Interviewer: A phenylalanine sits on one helix of our target, the ribosome hibernation promoting factor from a Legionellales bacterium, and faces a 66-residue minibinder.

The target sequence is MSLETPIIFTGHHIDVTEPLRDFTTKKFERLLRHFGRIISINVTFEVVKLSQIAKATINAAGKSFHADSESNNMYESVDLLVDKLDRQIKEHKQREHEH

The starting binder is DEEEIAEFIYYIALLERLVRNHGETEARSFLNYIERKYYRNEGNRDFLRRFYRVFRDLLREIRRKQ

A model of the two together, with the target as the first chain:
């Protein structure tokens, strides 16, 4: 299922290449299947010294999810970011008792 | 399985785009990610060998055309 709301990418001291955008979008597809309606998705990539940082905010109706991750490789940082967001989303769904 | 094969094909295509359009340094960054992802899973060593071969072959092709 394709994303209806495009991800907005921002880069600080890094060129956000088409492959990086494609990779990130593909990884986020798993997360976005849990939502009926997405207002916005913002992903920021940042390089500070040796750190490759990926940050994201997902705004859905009634709830926002935010996480950041850091490693020495931006593709790995995206994996970590997605894992963090996935845990937050699953915890939120359990609290709503939606089964 | 089919999901592992589909992922492998997708990552091979991504590596090719990086080598051809974004240069060796960016492609090596993705290859390093692939190394860490697949090296720790013993069942994926054949995939990893294929990534190295694709990377080397593509670089040789590009260098010959320059």
């Amino acid at each position: 299922m394709s994303l209806e709301t495009p991800i907005i990418f921002t880069g600080h001291h890094i060129d956000v290449t088409e492959p990086l955008r494609d990779f990130t979008t593909k990884k986020f597809e798993r997360l976005l299947r849990h939502f009926g309606r997405i207002i916005s998705i913002n992903v920021t990539f940042e390089v500070v010294k040796l750190s490759q940082i990926a940050k994201a905010t997902i705004n859905a109706a009634g709830k926002s999810f935010h996480a950041d991750s850091e490693s020495n490789n931006m593709y790995e940082s995206v994996d970590l970011l997605v894992d963090k967001l996935d845990r937050q989303i699953k915890e939120h769904k359990q609290r709503e008792h939606e089964h | 399985d089919e999901e592992e094969i589909a992922e492998f094909i997708y990552y091979i295509a991504l590596l090719e785009r990086l080598v051809r359009n974004h240069g060796e340094t960016e492609a090596r960054s993705f290859l390093n990610y692939i190394e860490r992802k697949y090296y720790r899973n013993e069942g994926n060593r054949d995939f990893l060998r294929r990534f190295y071969r694709v990377f080397r072959d593509l670089l040789r092709e590009i260098r010959r055309k320059q």

What surrounds that ring?

Designer: It is target F23, and binder Y10, Y11, L14, F30 and Y33 reach it from two helices. The site also includes the target's nonpolar P19, aromatic Y75 and acidic E18, D22, E76 and D79. All structures and effects here are a model's predictions, plausible but never measured. Each variant is compared with the parent, the best design so far.

Interviewer: Is the binder predicted to bind better with S29→A/R36→Q?

Designer: Yes, better, so this becomes the parent. A29 keeps the backbone hydrogen bond to target N73, which needs no serine hydroxyl. Q36 gives up arginine's hydrogen bond to target N72 and salt bridge to E76, while binder E26 gains hydrogen bonds to target T17 and Y75. That gain may outweigh the loss, but neither replacement can be credited alone.

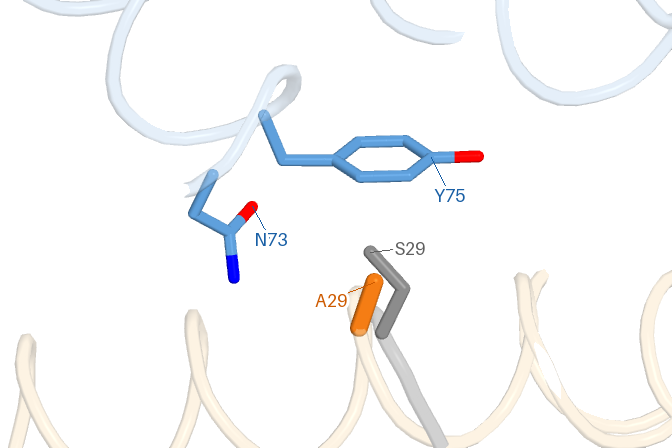
S29→A beside target N73 and Y75, with the old side chain gray, the new one orange and target residues blue. In every panel, a dashed line is a polar contact in that particular model; only those that persist from model to model count as bonds in the text.

Interviewer: How does I5→R/E35→Q alter predicted recognition of the target?

Designer: Recognition improves, and both replacements are carried forward. Neither position touches the target steadily, before or after, and binder Y11 loses contact with target F23. The binder becomes more positive, but the contacts do not explain the improvement.

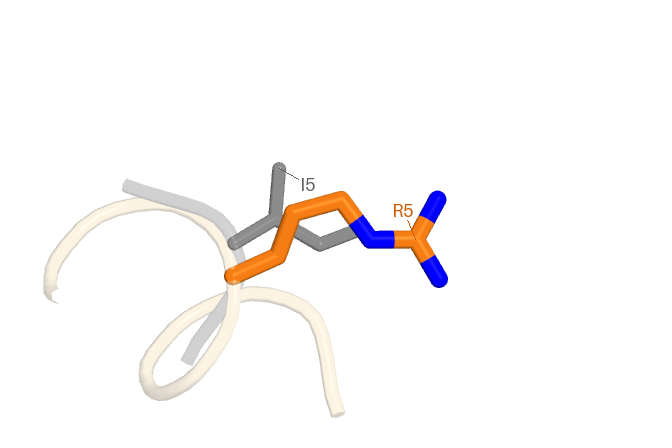
I5→R, with no target residue near enough to draw.

Interviewer: What would you expect from L18→N/H22→G?

Designer: Weaker binding, probably, so the parent stays. N18 still meets target P19 and adds a hydrogen bond to Y75. Glycine, however, removes the ring that lay against target T17 and P19, and the new bond apparently cannot compensate.

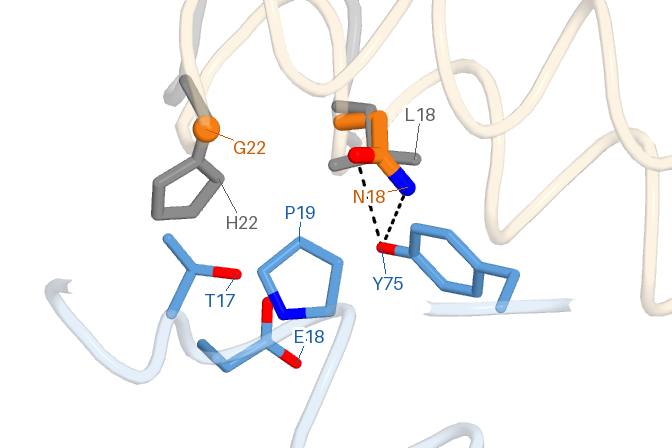
L18→N/H22→G with target T17, E18, P19 and Y75.

Interviewer: Predict the consequence of A13→D/R60→E for target engagement.

Designer: Probably no change, and we keep the parent. These positions, on the first and third helices, make no lasting target contact in either form, which may be why they tolerate acids.

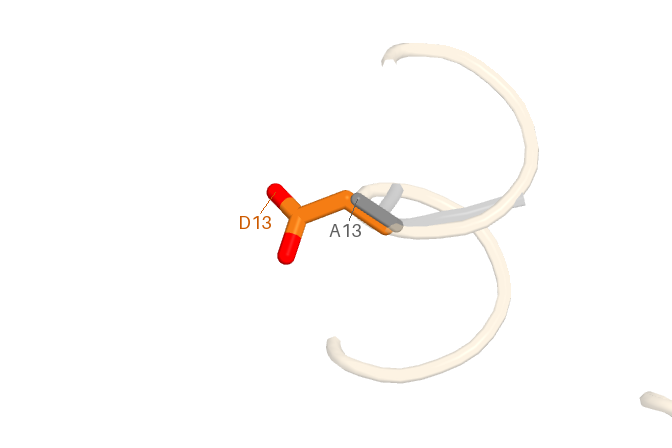
A13→D, with no target residue within drawing range.

Interviewer: Does the model favor Y10→H/L14→F?

Designer: No, it predicts far worse binding. Y10 hydrogen-bonds to target D22 and to the backbone of D22 and F23, whereas the shorter histidine only grazes K26. F14 retains leucine's contacts with target P19 and F23 and reaches Y75, but binder R17 loses its salt bridge to target E18. Lost hydrogen bonds or crowding could be responsible.

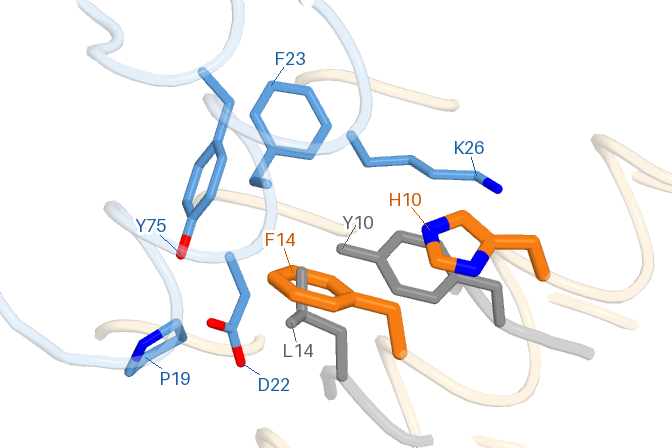
Y10→H/L14→F among target P19, D22, F23, K26 and Y75.

Interviewer: How does F30→L/L58→V affect modelled recognition?

Designer: It is essentially unchanged, so the parent stands. L30 keeps target Y75 but loses F23, while binder Y11 picks up F23 and A29 meets Y75. Neighbors seem able to cover for a smaller hydrophobic side chain. Position 58 stays out of the interface.

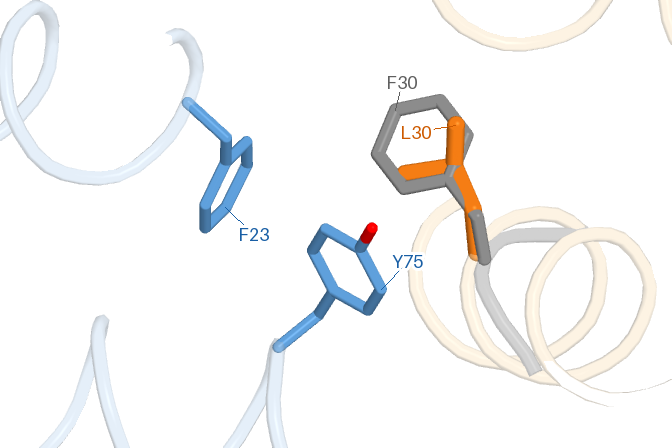
F30→L beside target F23 and Y75.

Interviewer: What would you expect with H22→G/F30→L?

Designer: Expect much weaker binding. L30 touches both target F23 and Y75 here, but G22 abandons T17 and P19, and binder Y10 loses its bond to the target F23 backbone. Since F30→L is tolerated in the previous variant, and both glycine variants suffer, I suspect the missing histidine.

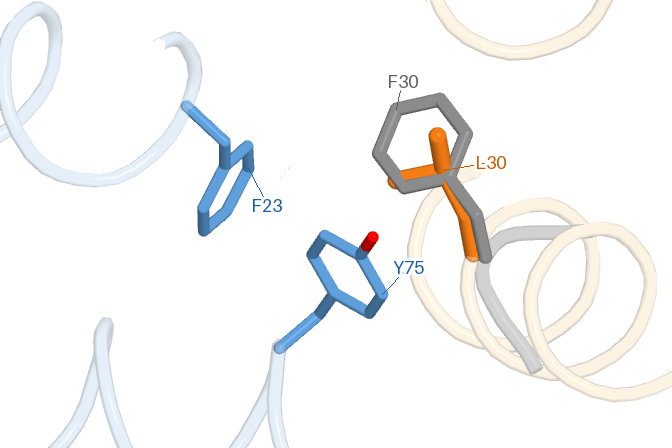
F30→L against target F23 and Y75.

Interviewer: Predict what I9→R/V19→L does to engagement.

Designer: Probably nothing much, and neither is kept. Both lie on the first helix without steady target contacts, before or after. Binder Y10 loses a hydrogen bond to target D22 but retains its backbone bonds, apparently at little cost.

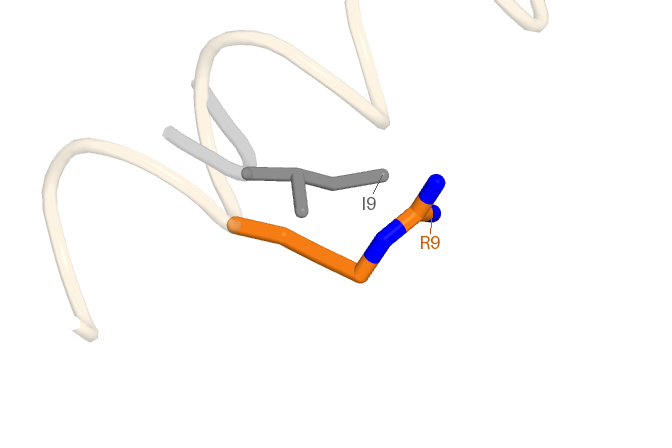
I9→R, with no target residue close enough to show.

Interviewer: Is predicted binding better with Y10→F/G23→N?

Designer: No, far worse. F10 rests against target D22, F23 and K26 but has no hydroxyl for hydrogen bonding. N23, in the binder's loop, brushes target T17, and neighboring binder H22 loses T17 and P19. Replacing glycine may distort that loop, and new bonds from binder E7 and Y11 to target K27 bring no rescue.

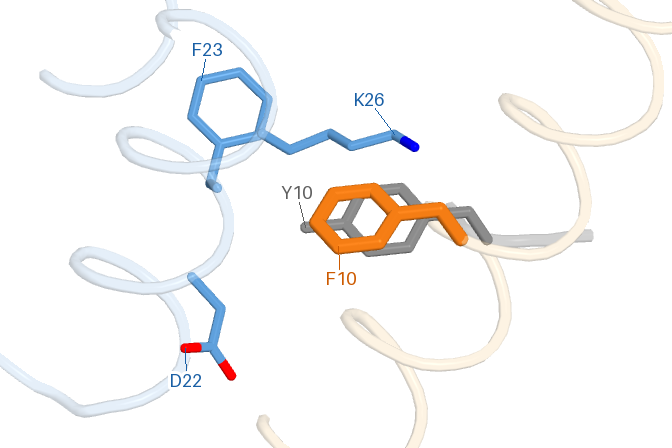
Y10→F beside target D22, F23 and K26.

Interviewer: How does Y10→R/H22→F change recognition in the model?

Designer: Recognition worsens. R10 keeps contact with target K26 but none of tyrosine's hydrogen bonds. F22 covers target T17 and P19 as histidine does, yet binder E26 loses its bonds to target T17 and Y75. Both ends of the site give up polar contacts, so either replacement could be costly.

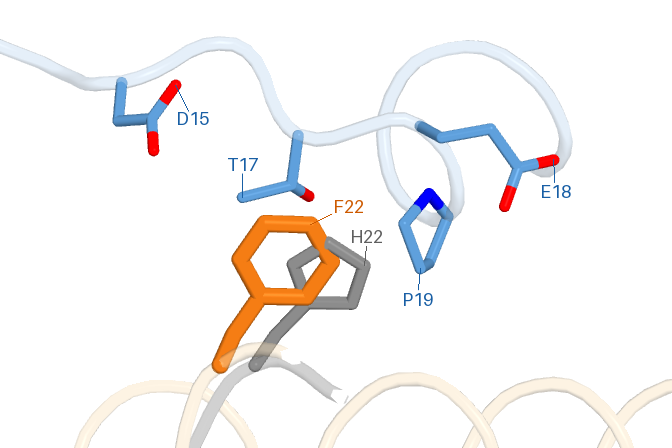
H22→F near target D15, T17, E18 and P19.

Interviewer: What would you expect if H22→Y/Y33→Q were applied?

Designer: Much weaker binding, likely. The model cannot place this variant reliably, so its contacts are unknown. In the parent, H22 covers target T17 and P19, while Y33 spans target F23, Y75, E76 and D79 and hydrogen-bonds to D79. Glutamine plausibly cannot replace that broad ring, though the bulkier Y22 may contribute.

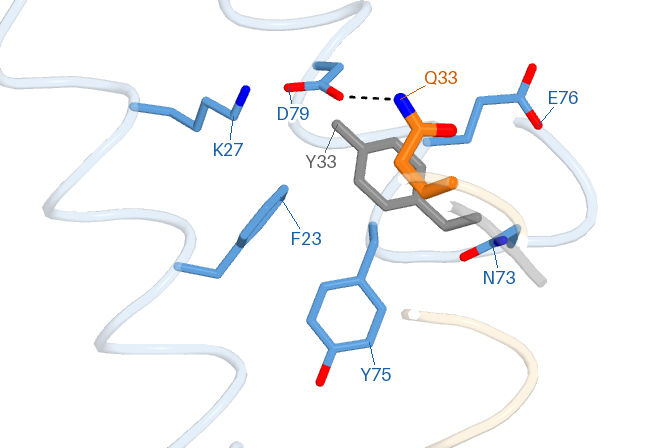
Y33→Q with target F23, K27, N73, Y75, E76 and D79.

Interviewer: Predict the effect of Y10→F/R17→Q on engagement.

Designer: Probably weaker engagement. F10 again lacks the hydrogen bonds, though it touches target F23 and K26. Neutral Q17 meets target P19 but forfeits arginine's salt bridges to E18 and D22, and binder E26 lets go of target T17. The acidic D22 is left without its usual partners, a likely cost.

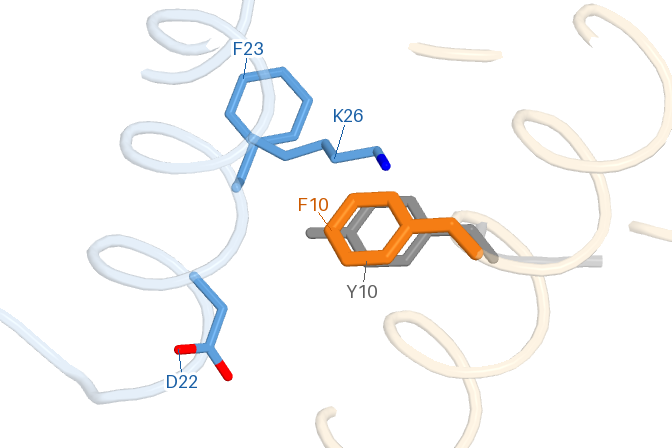
Y10→F alongside target D22, F23 and K26.

Interviewer: Should the binder bind better with L18→R/E26→S?

Designer: No, the prediction is far worse, with no trustworthy arrangement of the complex. Arginine puts a charge where leucine meets the nonpolar ring of target P19. Serine is probably too short for glutamate's bonds to target T17 and Y75. Both explanations are inferred from the parent.

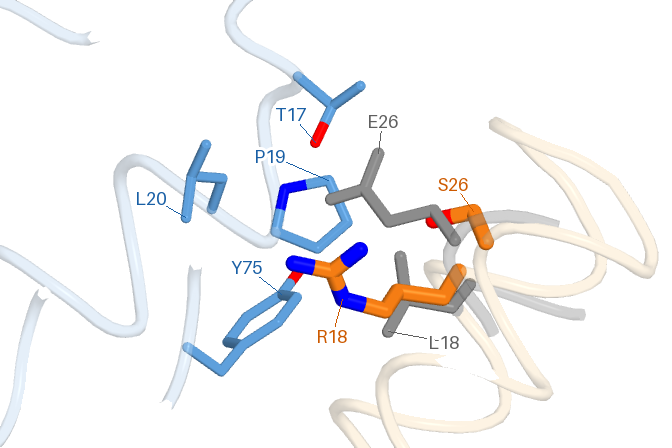
L18→R/E26→S laid onto the parent's pose, with target T17, P19, L20 and Y75.

Interviewer: How does R17→S/F30→E alter predicted recognition?

Designer: It worsens sharply, and the binder's position becomes uncertain. Serine cannot form the salt bridges to target E18 and D22. Glutamate would bring a charge against target F23 and Y75, where phenylalanine and leucine both sit, and burying it there would probably be expensive.

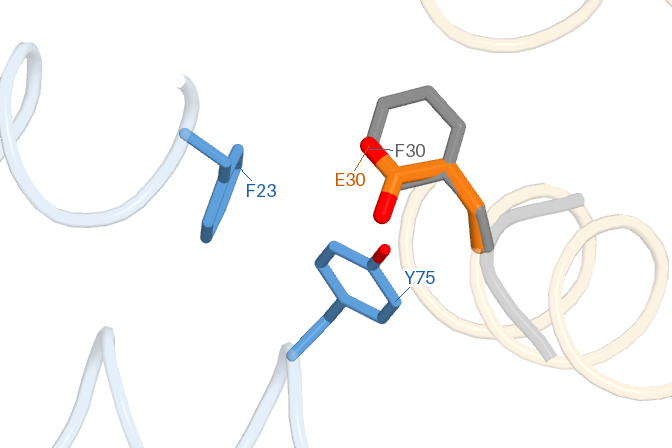
F30→E superimposed on the parent's pose, beside target F23 and Y75.

Interviewer: What would you expect from L14→K/H22→Y?

Designer: Expect far weaker binding, despite new hydrogen bonds from K14 to the target P19 backbone and from Y22 to the target E18 backbone. Both keep their predecessors' contacts, but lysine brings charge to the nonpolar patch of target P19 and F23. Binder E26 also loses its bonds to target T17 and Y75, as in the F22 variant, so larger rings may displace it.

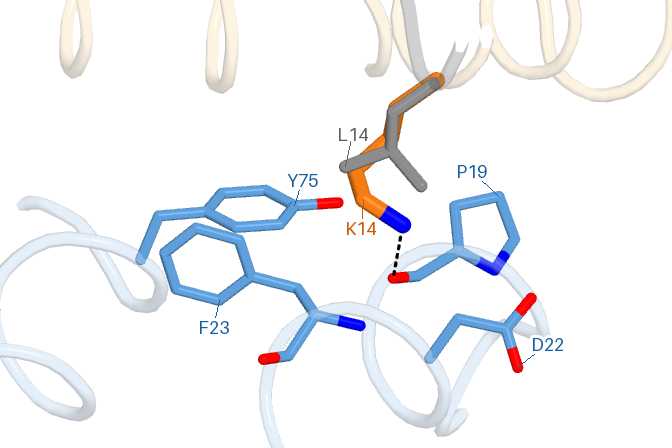
L14→K among target P19, D22, F23 and Y75.

Interviewer: Predict the consequence of L18→F/Y33→F.

Designer: Probably much weaker engagement. F33 preserves the ring's contacts but cannot hydrogen-bond to target D79. F18 extends from target P19 to Y75, and binder Y10 loses a bond to target D22. The missing hydroxyl and the added bulk are both suspects.

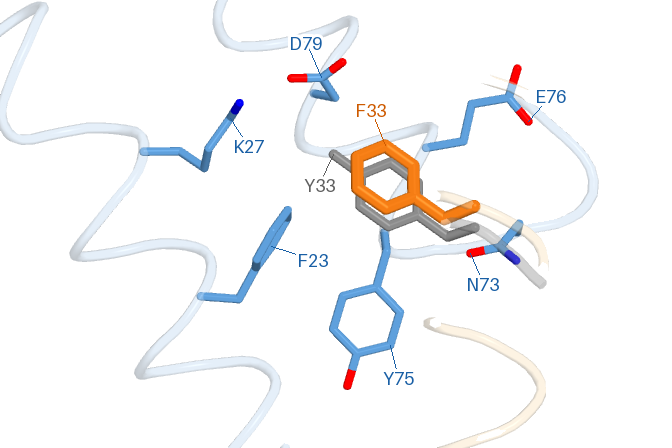
Y33→F with target F23, K27, N73, Y75, E76 and D79.

Interviewer: Does L18→F/A29→N give better predicted binding?

Designer: No, far worse. N29 keeps the backbone bond to target N73, and F18 again reaches Y75 as well as P19. Binder Y11 gains contacts with target F23 and K27, but E26 loses target T17 and Y10 loses a bond to target D22. Both F18 variants fare badly, which suggests crowding without isolating it.

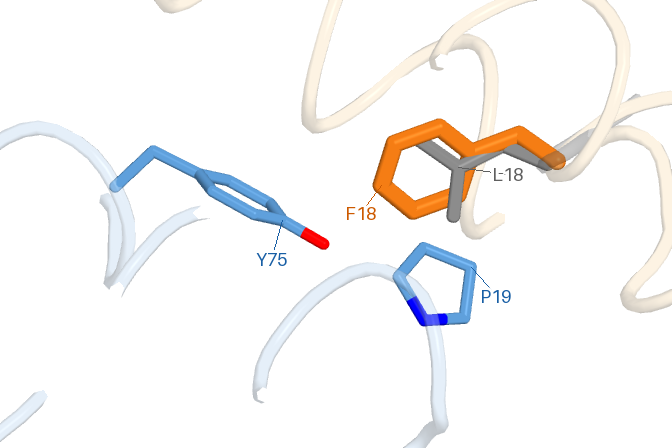
L18→F beside target P19 and Y75.

Interviewer: How does E26→K/Y33→W affect modelled recognition?

Designer: It becomes much worse, and no dependable binding position emerges. Lysine reverses the charge of a residue that hydrogen-bonds to target T17 and Y75, and cannot accept such bonds. Tryptophan is larger than tyrosine and lacks the hydroxyl suited to target D79. Either might disrupt the fit.

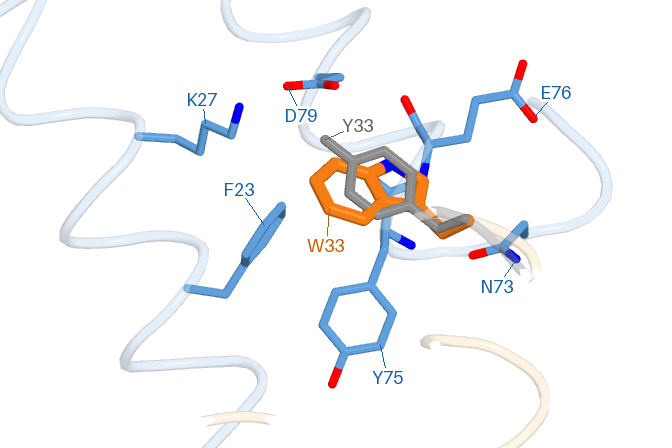
Y33→W laid onto the parent's pose, with target F23, K27, N73, Y75, E76 and D79.

Interviewer: What would you expect with Y33→W/K37→P?

Designer: Far weaker binding, probably. W33 covers the same target residues as tyrosine and adds K27, but loses the hydrogen bond to D79. Proline removes lysine's possible repulsion with target K27, but also its salt bridge to D79, and may kink the second helix. Leaving D79 unpartnered is a plausible cause.

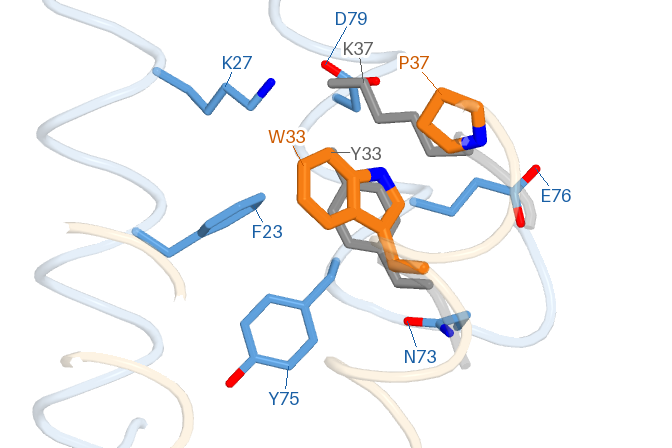
Y33→W/K37→P with target F23, K27, N73, Y75, E76 and D79.

Interviewer: Which design comes out best overall?

Designer: The one carrying I5→R/S29→A/E35→Q/R36→Q. It is predicted to bind far better than the starting binder, and its interface is modelled with confidence.

Its sequence is DEEERAEFIYYIALLERLVRNHGETEARAFLNYIQQKYYRNEGNRDFLRRFYRVFRDLLREIRRKQ

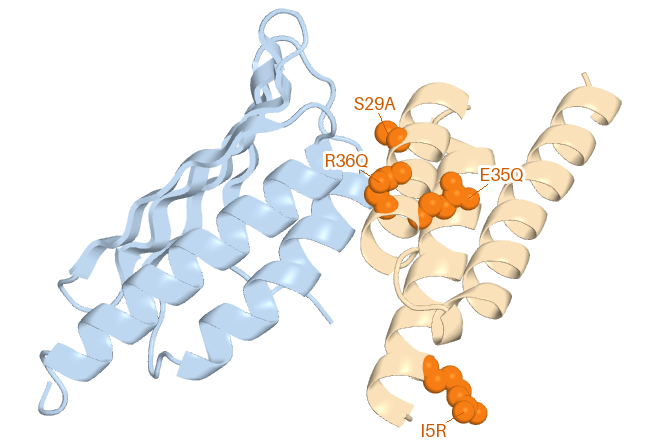
The final complex, with the target pale blue, the binder pale orange and the side chains that differ from the start as orange spheres.

Interviewer: What does this target want from a binder?

Designer: The predictions favor a snug hydrophobic center edged with polar partners, although paired replacements make each preference an inference. Binder L14, L18 and F30 cover target P19, F23 and Y75, with leucine also tolerated at 30.

Around that center, they favor tyrosine at binder position 10 for target D22 and the nearby backbone, and at 33 for a ring across the site and a bond to target D79. Binder R17 pairs with target E18 and D22, and binder K37 with target D79. Binder H22 lies over target T17 and P19, E26 hydrogen-bonds to target T17 and Y75, and the backbone at 29 bonds to target N73.

They disfavor charges in the hydrophobic center, phenylalanine at 14 or 18, glycine or larger rings at 22, and giving up either tyrosine's hydroxyl. An extra contact seldom seems to repay the loss of those polar partners.